A binder for this target, a pyridoxamine 5'-phosphate oxidase family protein from a Dehalococcoidia bacterium, faces a mixed surface. Aromatic and aliphatic side chains lie among acidic and basic ones, so the problem is to cover the greasy parts without stranding a charge.

Target sequence: MTEYGELIAKKLTAKLPEDKLKERIATMFKEQTMCVIATASSDGQPRATPLECFAEGITLYIFADPGTKIENIKVNPKVSVTICNQLKPSWKGDDWKTHKAIKITGLATILEPDEPESIHTRKEVIHWQEFVGALGRDTTEPPKGLVIKVEPKKIEYSESELMTEGYSSKQIWEAPA

Starting binder, a helical miniprotein of 77 residues: SSDEEEDEELRAEFRKLVRQFFEARERMFANGSDEDDIDFAMIIARRLVRRFQGSDDPAEKREVIKAMERLLKWMSS

The predicted pose of the binder on its target:
């Protein structure tokens, strides 16, 4: 029996302490800069959009242009966000240990370009200075654009390697009531 | 030419391309381009800018310049 097979058979249920779980989530946000955000129209039509995302703690921010995703959020703030590292089509040796995924249930709001939070976010979280530096300016206004702010209500974090530490591979964080 | 002169030439060329990128993006909006194409263009441009600013290697900077030129051609197609 493989190590993976033995660990799966144990049906581990142990939870990480909350601080450790938030640390694992934050680490994955730093490692993975792309997400898929799912939005829905007022009549329920889903739209999944791959975008760069950035984090401050466990709050996500996405610099975005106008379009269906923005229109959806304005009429339906309920969103789902997923981040997953690359999945191999077949696993060898310890490949199964590399699997990580995040599923976020949350609420999105649109920050307009002139709002102070939008300006701060574009400067300090999204690091828009990369564009300003490319234009040869020392300081400028950040590029104008919308920011999608996602406040998680629930985060389902998967990490297969946690089983080697005696924990469930699936961990749940929920926002305080 | 010196290393400083070459780097300044690369920075000047890249700065020009970034300016052209924002102009092209405005044209995509004006022309009603597919929102997914506009999203894609921004994702690629940000990654190219990050690579350029984070590199000390002139060869890599030239690769990024060429990639930005290809992006601009695609945006105008």
């Amino acid at each position: 029996m493989t190590e993976y097979g033995e660990l799966i058979a144990k049906k581990l249920t142990a939870k990480l302490p909350e601080d450790k779980l938030k640390e694992r989530i934050a680490t994955m946000f730093k490692e993975q800069t792309m997400c898929v955000i799912a939005t829905a129209s007022s009549d329920g039509q889903p739209r999944a959009t791959p975008l760069e995302c950035f984090a401050e703690g466990i709050t996500l921010y996405i610099f975005a242009d106008p379009g269906t995703k923005i229109e959806n959020i304005k009429v339906n703030p309920k969103v789902s966000v997923t981040i997953c590292n690359q999945l191999k089509p077949s696993w060898k040796g310890d490949d199964w240990k590399t699997h990580k995924a995040i599923k976020i249930t949350g609420l999105a709001t649109i920050l307009e370009p002139d709002e102070p939070e939008s300006i701060h976010t574009r400067k300090e979280v999204i690091h828009w200075q990369e564009f300003v530096g490319a234009l040869g300016r020392d300081t400028t206004e950040p590029p104008k654009g919308l920011v999608i702010k996602v406040e998680p209500k629930k985060i389902e974090y998967s990490e297969s390697e946690l089983m080697t530490e005696g924990y469930s591979s699936k961990q749940i964080w929920e926002a305080p009531a | 030419s010196s290393d400083e002169e070459e780097d300044e030439e690369l920075r000047a060329e890249f700065r020009k391309l970034v300016r052209q990128f924002f102009e092209a993006r405005e044209r995509m909006f004006a022309n009603g381009s597919d929102e997914d194409d506009i999203d894609f263009a921004m994702i690629i441009a940000r990654r190219l800018v990050r690579r350029f600013q984070g590199s000390d290697d002139p060869a890599e900077k030239r690769e990024v310049i060429k990639a930005m030129e290809r992006l601009l051609k695609w945006m105008s197609s």

Nobody has measured binding here: every structure and effect comes from a prediction model. Each step mutates the incumbent, the best design so far. Initially that is the starting binder, which the model cannot place reliably on the target.

## Step 1: I38F and I43M

The binder bearing I38F and I43M is predicted to stick less well than the incumbent. Both mutations swap hydrophobic side chains in helix 2. Neither design has a trustworthy placement, so contacts cannot explain the decline.

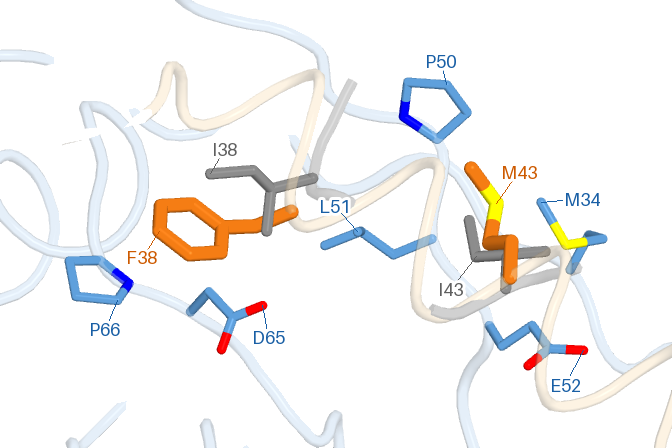
I38F and I43M near target Met34, Leu51 and Asp65, with old side chains gray, new ones orange and target residues blue. These views use one predicted model apiece and draw its polar contacts as dashes; the text follows the consensus of the predictions, so the two can differ.

## Step 2: I38V and R47F

With I38V and R47F, the modelled hold is looser than the incumbent's. Helix 2 loses a methyl group and trades a positive charge for a ring, and its placement stays uncertain.

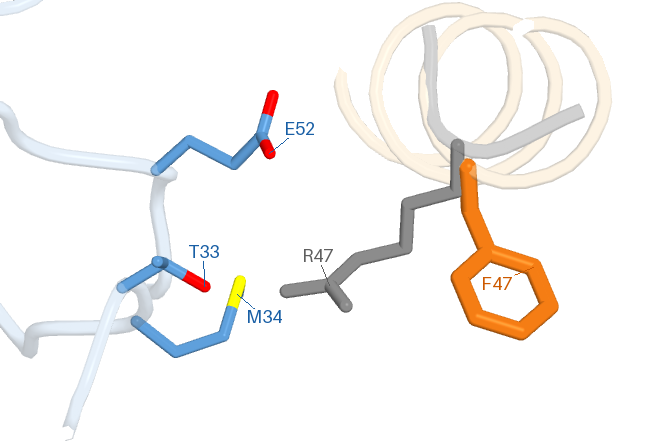
R47F near target Thr33, Met34 and Glu52.

## Step 3: D39N and R50Q

Carrying D39N and R50Q, the binder is expected to attach less firmly. Two charges on helix 2 become neutral amides, again with no dependable contacts to interpret.

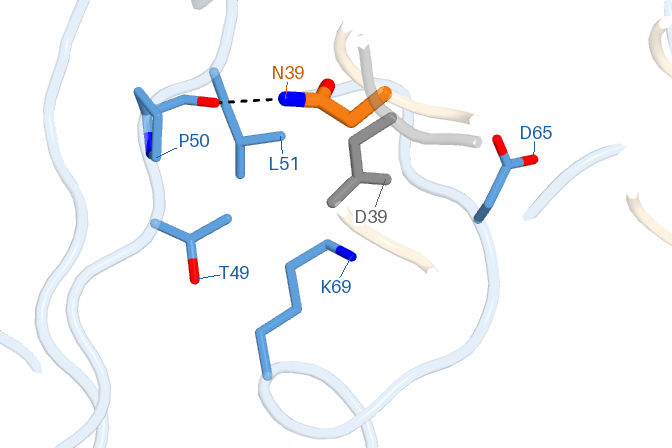
D39N near target Leu51, Asp65 and Lys69.

## Step 4: E35N and R47K

Setting E35N and R47K against the incumbent, the predicted advantage goes to the incumbent. Helix 2 loses an acid and exchanges one base for another, but still finds no definite seat.

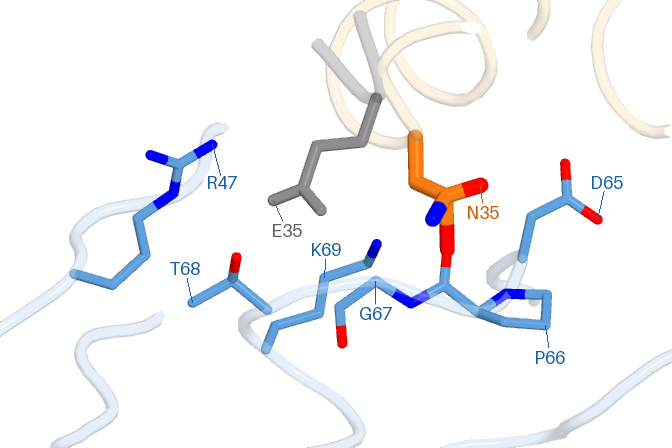
E35N near target Arg47, Thr68 and Lys69.

## Step 5: F22I and E35D

Carrying F22I and E35D, the binder is computed to be much like the incumbent. Helix 1 loses a ring and the helix 2 acid shortens. A tie between unplaced designs teaches little, and the starting binder stays.

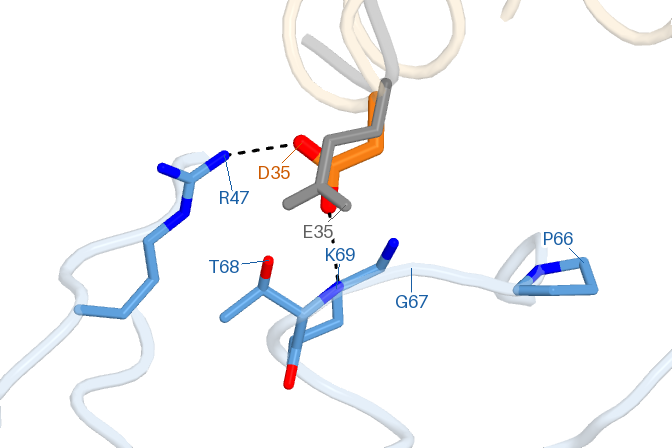
E35D near target Arg47, Gly67 and Thr68.

## Step 6: F29L and Q53I

The F29L and Q53I variant appears in the model to bind more strongly, and becomes the incumbent. A credible complex now emerges: binder Leu29, in helix 1, rests against target Asp65, and binder Ile53, in helix 2, against target Glu130. These aliphatic side chains plausibly suit the carbon portions of the acids, though neither mutation can be credited alone.

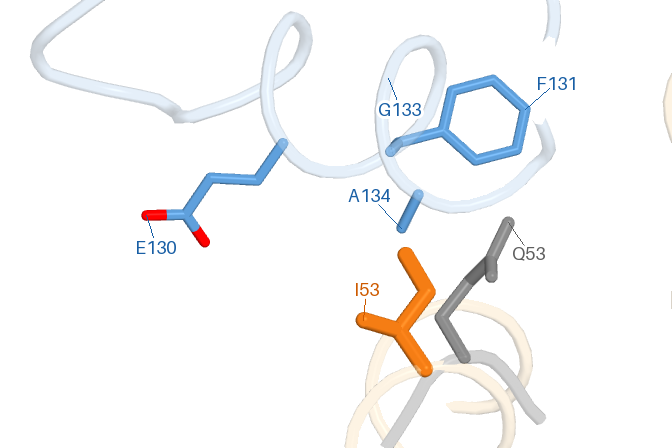
Q53I near target Glu130, Phe131 and Ala134.

## Step 7: R25I and E35R

The binder bearing R25I and E35R is predicted to stick far less well. In the incumbent, binder Arg25 forms a salt bridge with target Asp65 and a hydrogen bond to the target's Lys144 backbone. Binder Glu35 pairs with target Arg47 and hydrogen-bonds to both backbone and side chain of target Thr68.

The variant can no longer be placed reliably. Isoleucine cannot form a salt bridge, and arginine at 35 would face a like charge; either could be responsible.

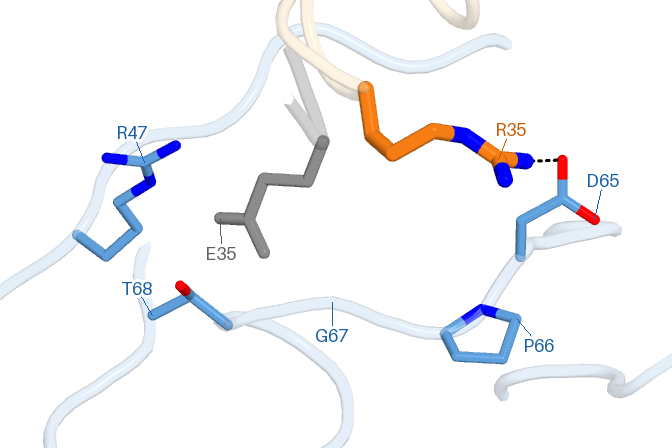
E35R near target Arg47, Gly67 and Thr68.

## Step 8: E35Q and D39T

With E35Q and D39T, the modelled hold is much looser. Binder Asp39 lies against target Leu51 and pairs with target Lys69, despite the nearby negative charge of target Asp65. With Asp39 and Glu35 both neutralized, the placement becomes uncertain again. We can infer that this basic patch wants negative charge, which merely polar groups do not supply.

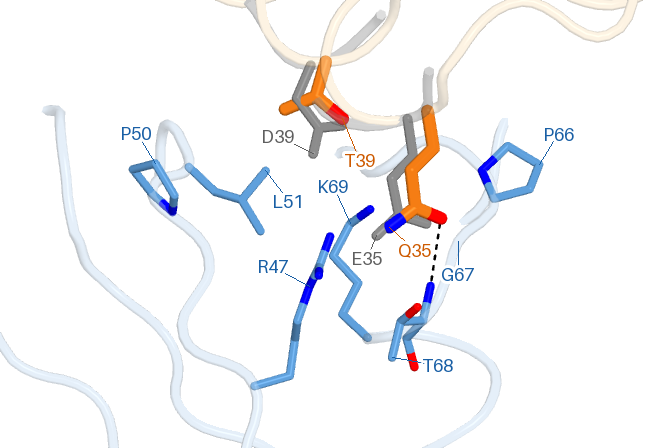
E35Q and D39T near target Arg47, Thr68 and Lys69.

## Step 9: R25K and R46S

Carrying R25K and R46S, the binder is expected to attach more firmly, and both mutations go forward. Binder Lys25 keeps the salt bridge to target Asp65 but drops the Lys144 hydrogen bond. Binder Arg46 had paired with target Glu52 and reached Phe54, Ile126 and Trp128; Ser46 simply hydrogen-bonds to Glu52. Binder Leu29 shifts from target Asp65 to Pro66.

The lost contacts do not explain a gain. Perhaps the long arginine was crowded.

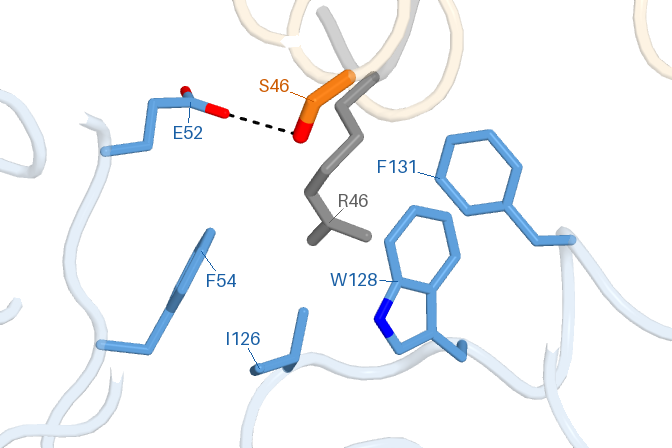
R46S near target Glu52, Phe54 and Trp128.

## Step 10: V18L and D36N

V18L with D36N against the incumbent is a predicted tie, so neither is kept. Binder Val18 touches target Phe131 and Ala134, whereas leucine only grazes Leu135. At binder position 36, a salt bridge to target Arg47 becomes a hydrogen bond. This charge seems dispensable, possibly because binder Glu35 also serves that arginine.

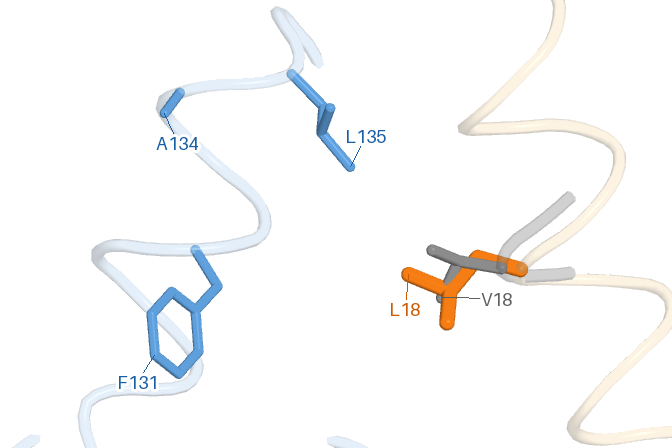
V18L near target Phe131, Ala134 and Leu135.

## Step 11: R15Q and F22L

Carrying R15Q and F22L, the binder is computed to be about as strong as the incumbent, which stays. Binder Phe22 contacts target Phe131, Leu135 and Pro143, while leucine just brushes Trp128. Binder Arg15 touches target Ala134; glutamine instead meets Leu135 and hydrogen-bonds to its backbone. That gain may offset the lost ring.

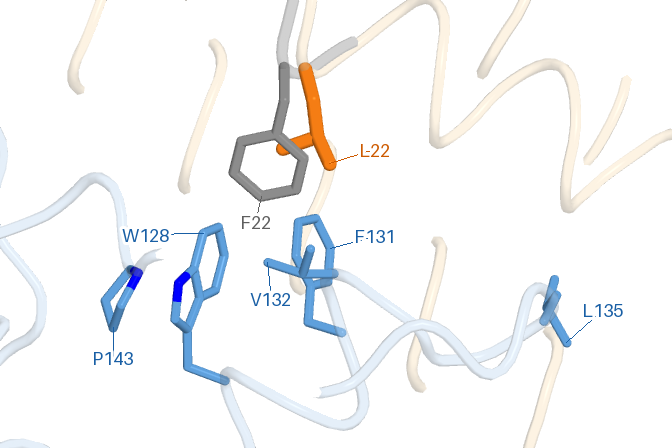
F22L near target Trp128, Phe131 and Leu135.

## Step 12: M42L and A45L

The M42L and A45L variant appears in the model to bind less strongly. Binder Met42 spans target Phe63 and Trp128, but leucine reaches only Phe63. Binder position 45, formerly skimming target Phe131, takes over the Trp128 contact. Flexible methionine may fit between these rings better than two branched side chains do.

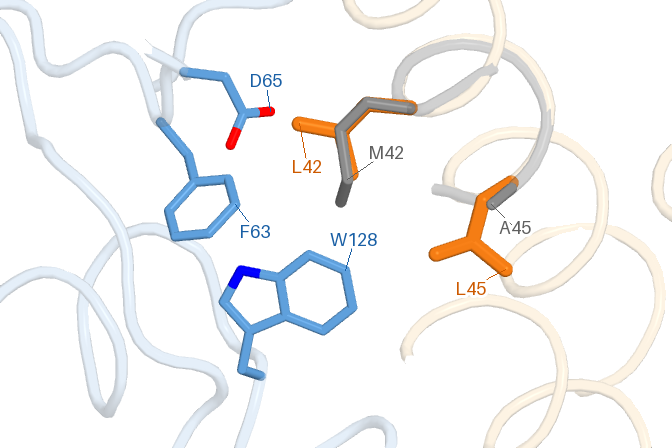
M42L and A45L near target Phe63 and Trp128.

## Step 13: E8A and V18G

The binder bearing E8A and V18G is predicted to stick far better, and becomes the incumbent. Binder position 8 has no lasting target contact before or after. Gly18 gives up valine's contacts with target Phe131 and Ala134 and scarcely meets Leu135. Its neighbor Arg19, however, now lies against target Gly136 and hydrogen-bonds to the backbones of Leu135 and Gly136, while a few contacts elsewhere lapse.

The Leu135 bond joins backbone to backbone, suggesting that glycine lets helix 1 approach more closely. A contribution from E8A cannot be excluded.

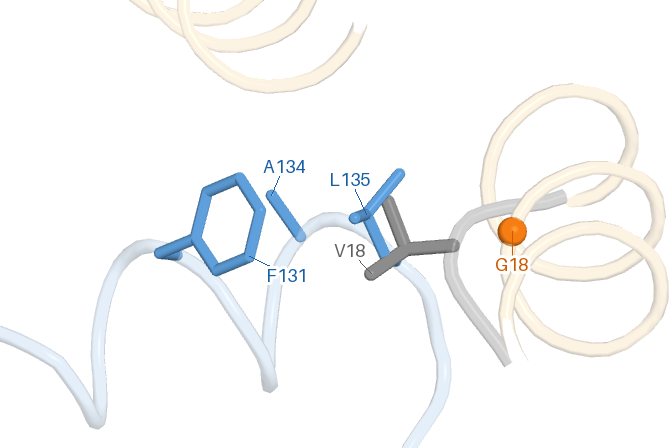
V18G near target Phe131, Ala134 and Leu135.

## Step 14: R50K and M68W

With R50K and M68W, the modelled hold is looser. Lysine preserves binder Arg50's salt bridge to target Glu52 but loses its contact with Thr33. In helix 3, tryptophan presses on target Leu135, which methionine hardly reached, and binder Arg19 loses its hydrogen bond to target Gly136. The added bulk may disturb helix 1's close approach.

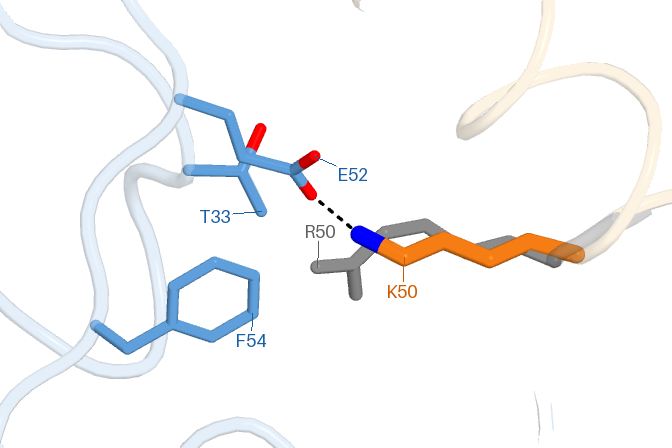
R50K near target Thr33, Glu52 and Phe54.

## Step 15: E26W and V49A

Carrying E26W and V49A, the binder is expected to attach much less firmly. Binder Glu26 had little contact with target Lys144; tryptophan leans on Arg137 instead. Binder Ala49 still meets target Phe131 and Leu135, with less surface than valine offers. Binder Arg19, Phe22 and Met42 lose their respective links to target Gly136, Phe131 and Phe63, suggesting a wider shift that new helix 2 contacts do not repay.

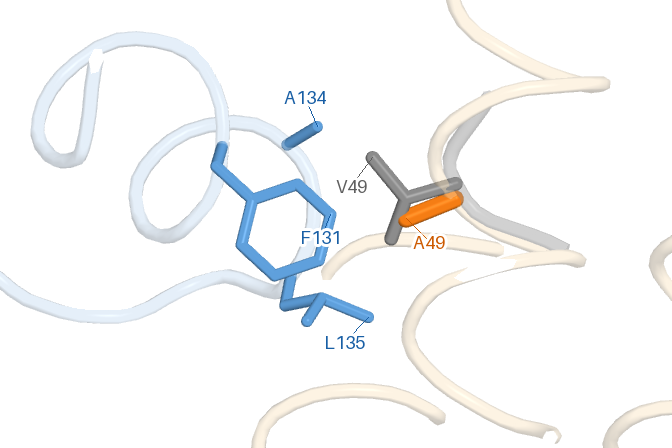
V49A near target Phe131, Ala134 and Leu135.

## Step 16: R15W and S46A

Setting R15W and S46A against the incumbent, the predicted advantage lies with the incumbent. Binder Trp15 retains arginine's contact with target Gly136 and adds a hydrogen bond to the Gly133 backbone. Binder Ala46 lacks serine's hydroxyl, so its bond to target Glu52 disappears. That loss is a plausible cause, though it is not tested alone.

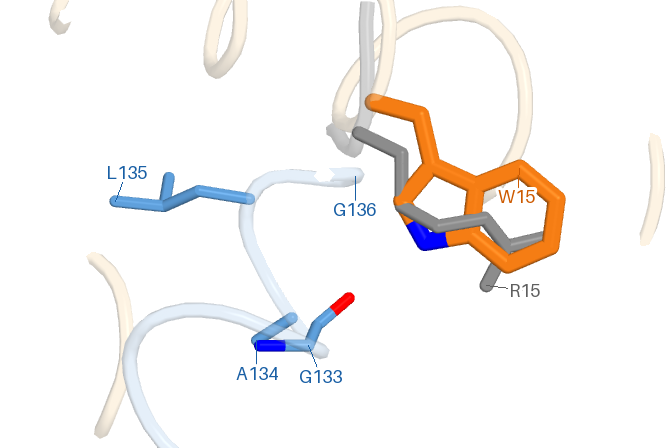
R15W near target Gly133, Leu135 and Gly136.

## Step 17: F22V and R50F

Carrying F22V and R50F, the binder is computed to be far weaker. Binder Phe22 covers target Phe131, Leu135 and Arg137; valine keeps only Arg137. Binder Phe50 finds target Phe54 and Phe131 but abandons Thr33 and the Glu52 salt bridge, and binder Arg19 again loses its Gly136 hydrogen bond. New aromatic contacts apparently cannot cover these combined losses.

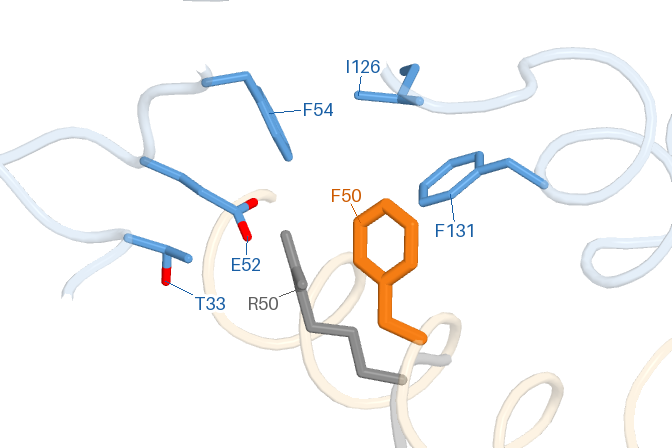
R50F near target Thr33, Glu52, Phe54 and Phe131.

## What the target wants

The best design comes from step 13 and carries E8A, V18G, R25K, F29L, R46S and Q53I. It is predicted to bind far better than the starting binder, with a confidently modelled interface.

Final sequence: SSDEEEDAELRAEFRKLGRQFFEAKERMLANGSDEDDIDFAMIIASRLVRRFIGSDDPAEKREVIKAMERLLKWMSS

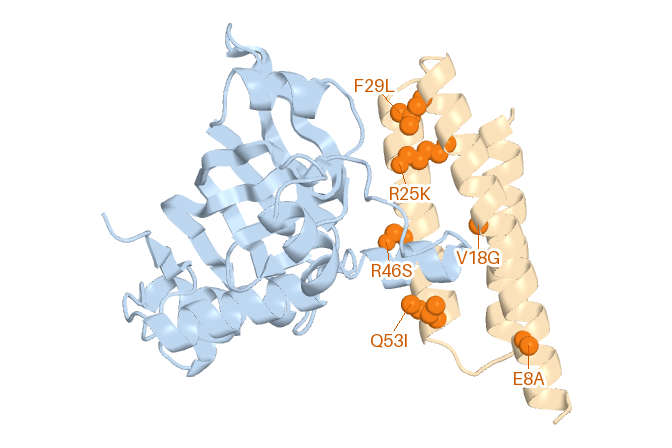
The final complex, with the target pale blue, the binder pale orange and side chains that differ from the start as orange spheres.

Since mutations always come in pairs, advice on single positions is inference. The predictions favor binder acids at 35 and 39 facing target Arg47, Thr68 and Lys69, lysine at 25 facing Asp65, and serine at 46 and arginine at 50 facing Glu52.

They also favor a hydrophobic center: binder Phe22 and Val49 over target Phe131 and Leu135, and Met42 among Phe63, Trp128 and Phe131, flanked by aliphatic residues at binder positions 29 and 53. Glycine at 18 accompanies binder Arg19's hydrogen bonds to the target backbone, while positions 15 and 36 look more tolerant.

The predictions argue against removing the paired charges at 25, 35, 39 and 50, cutting position 22 down to valine or 49 to alanine, and adding bulk at 26, 45 or 68 simply to gain contact.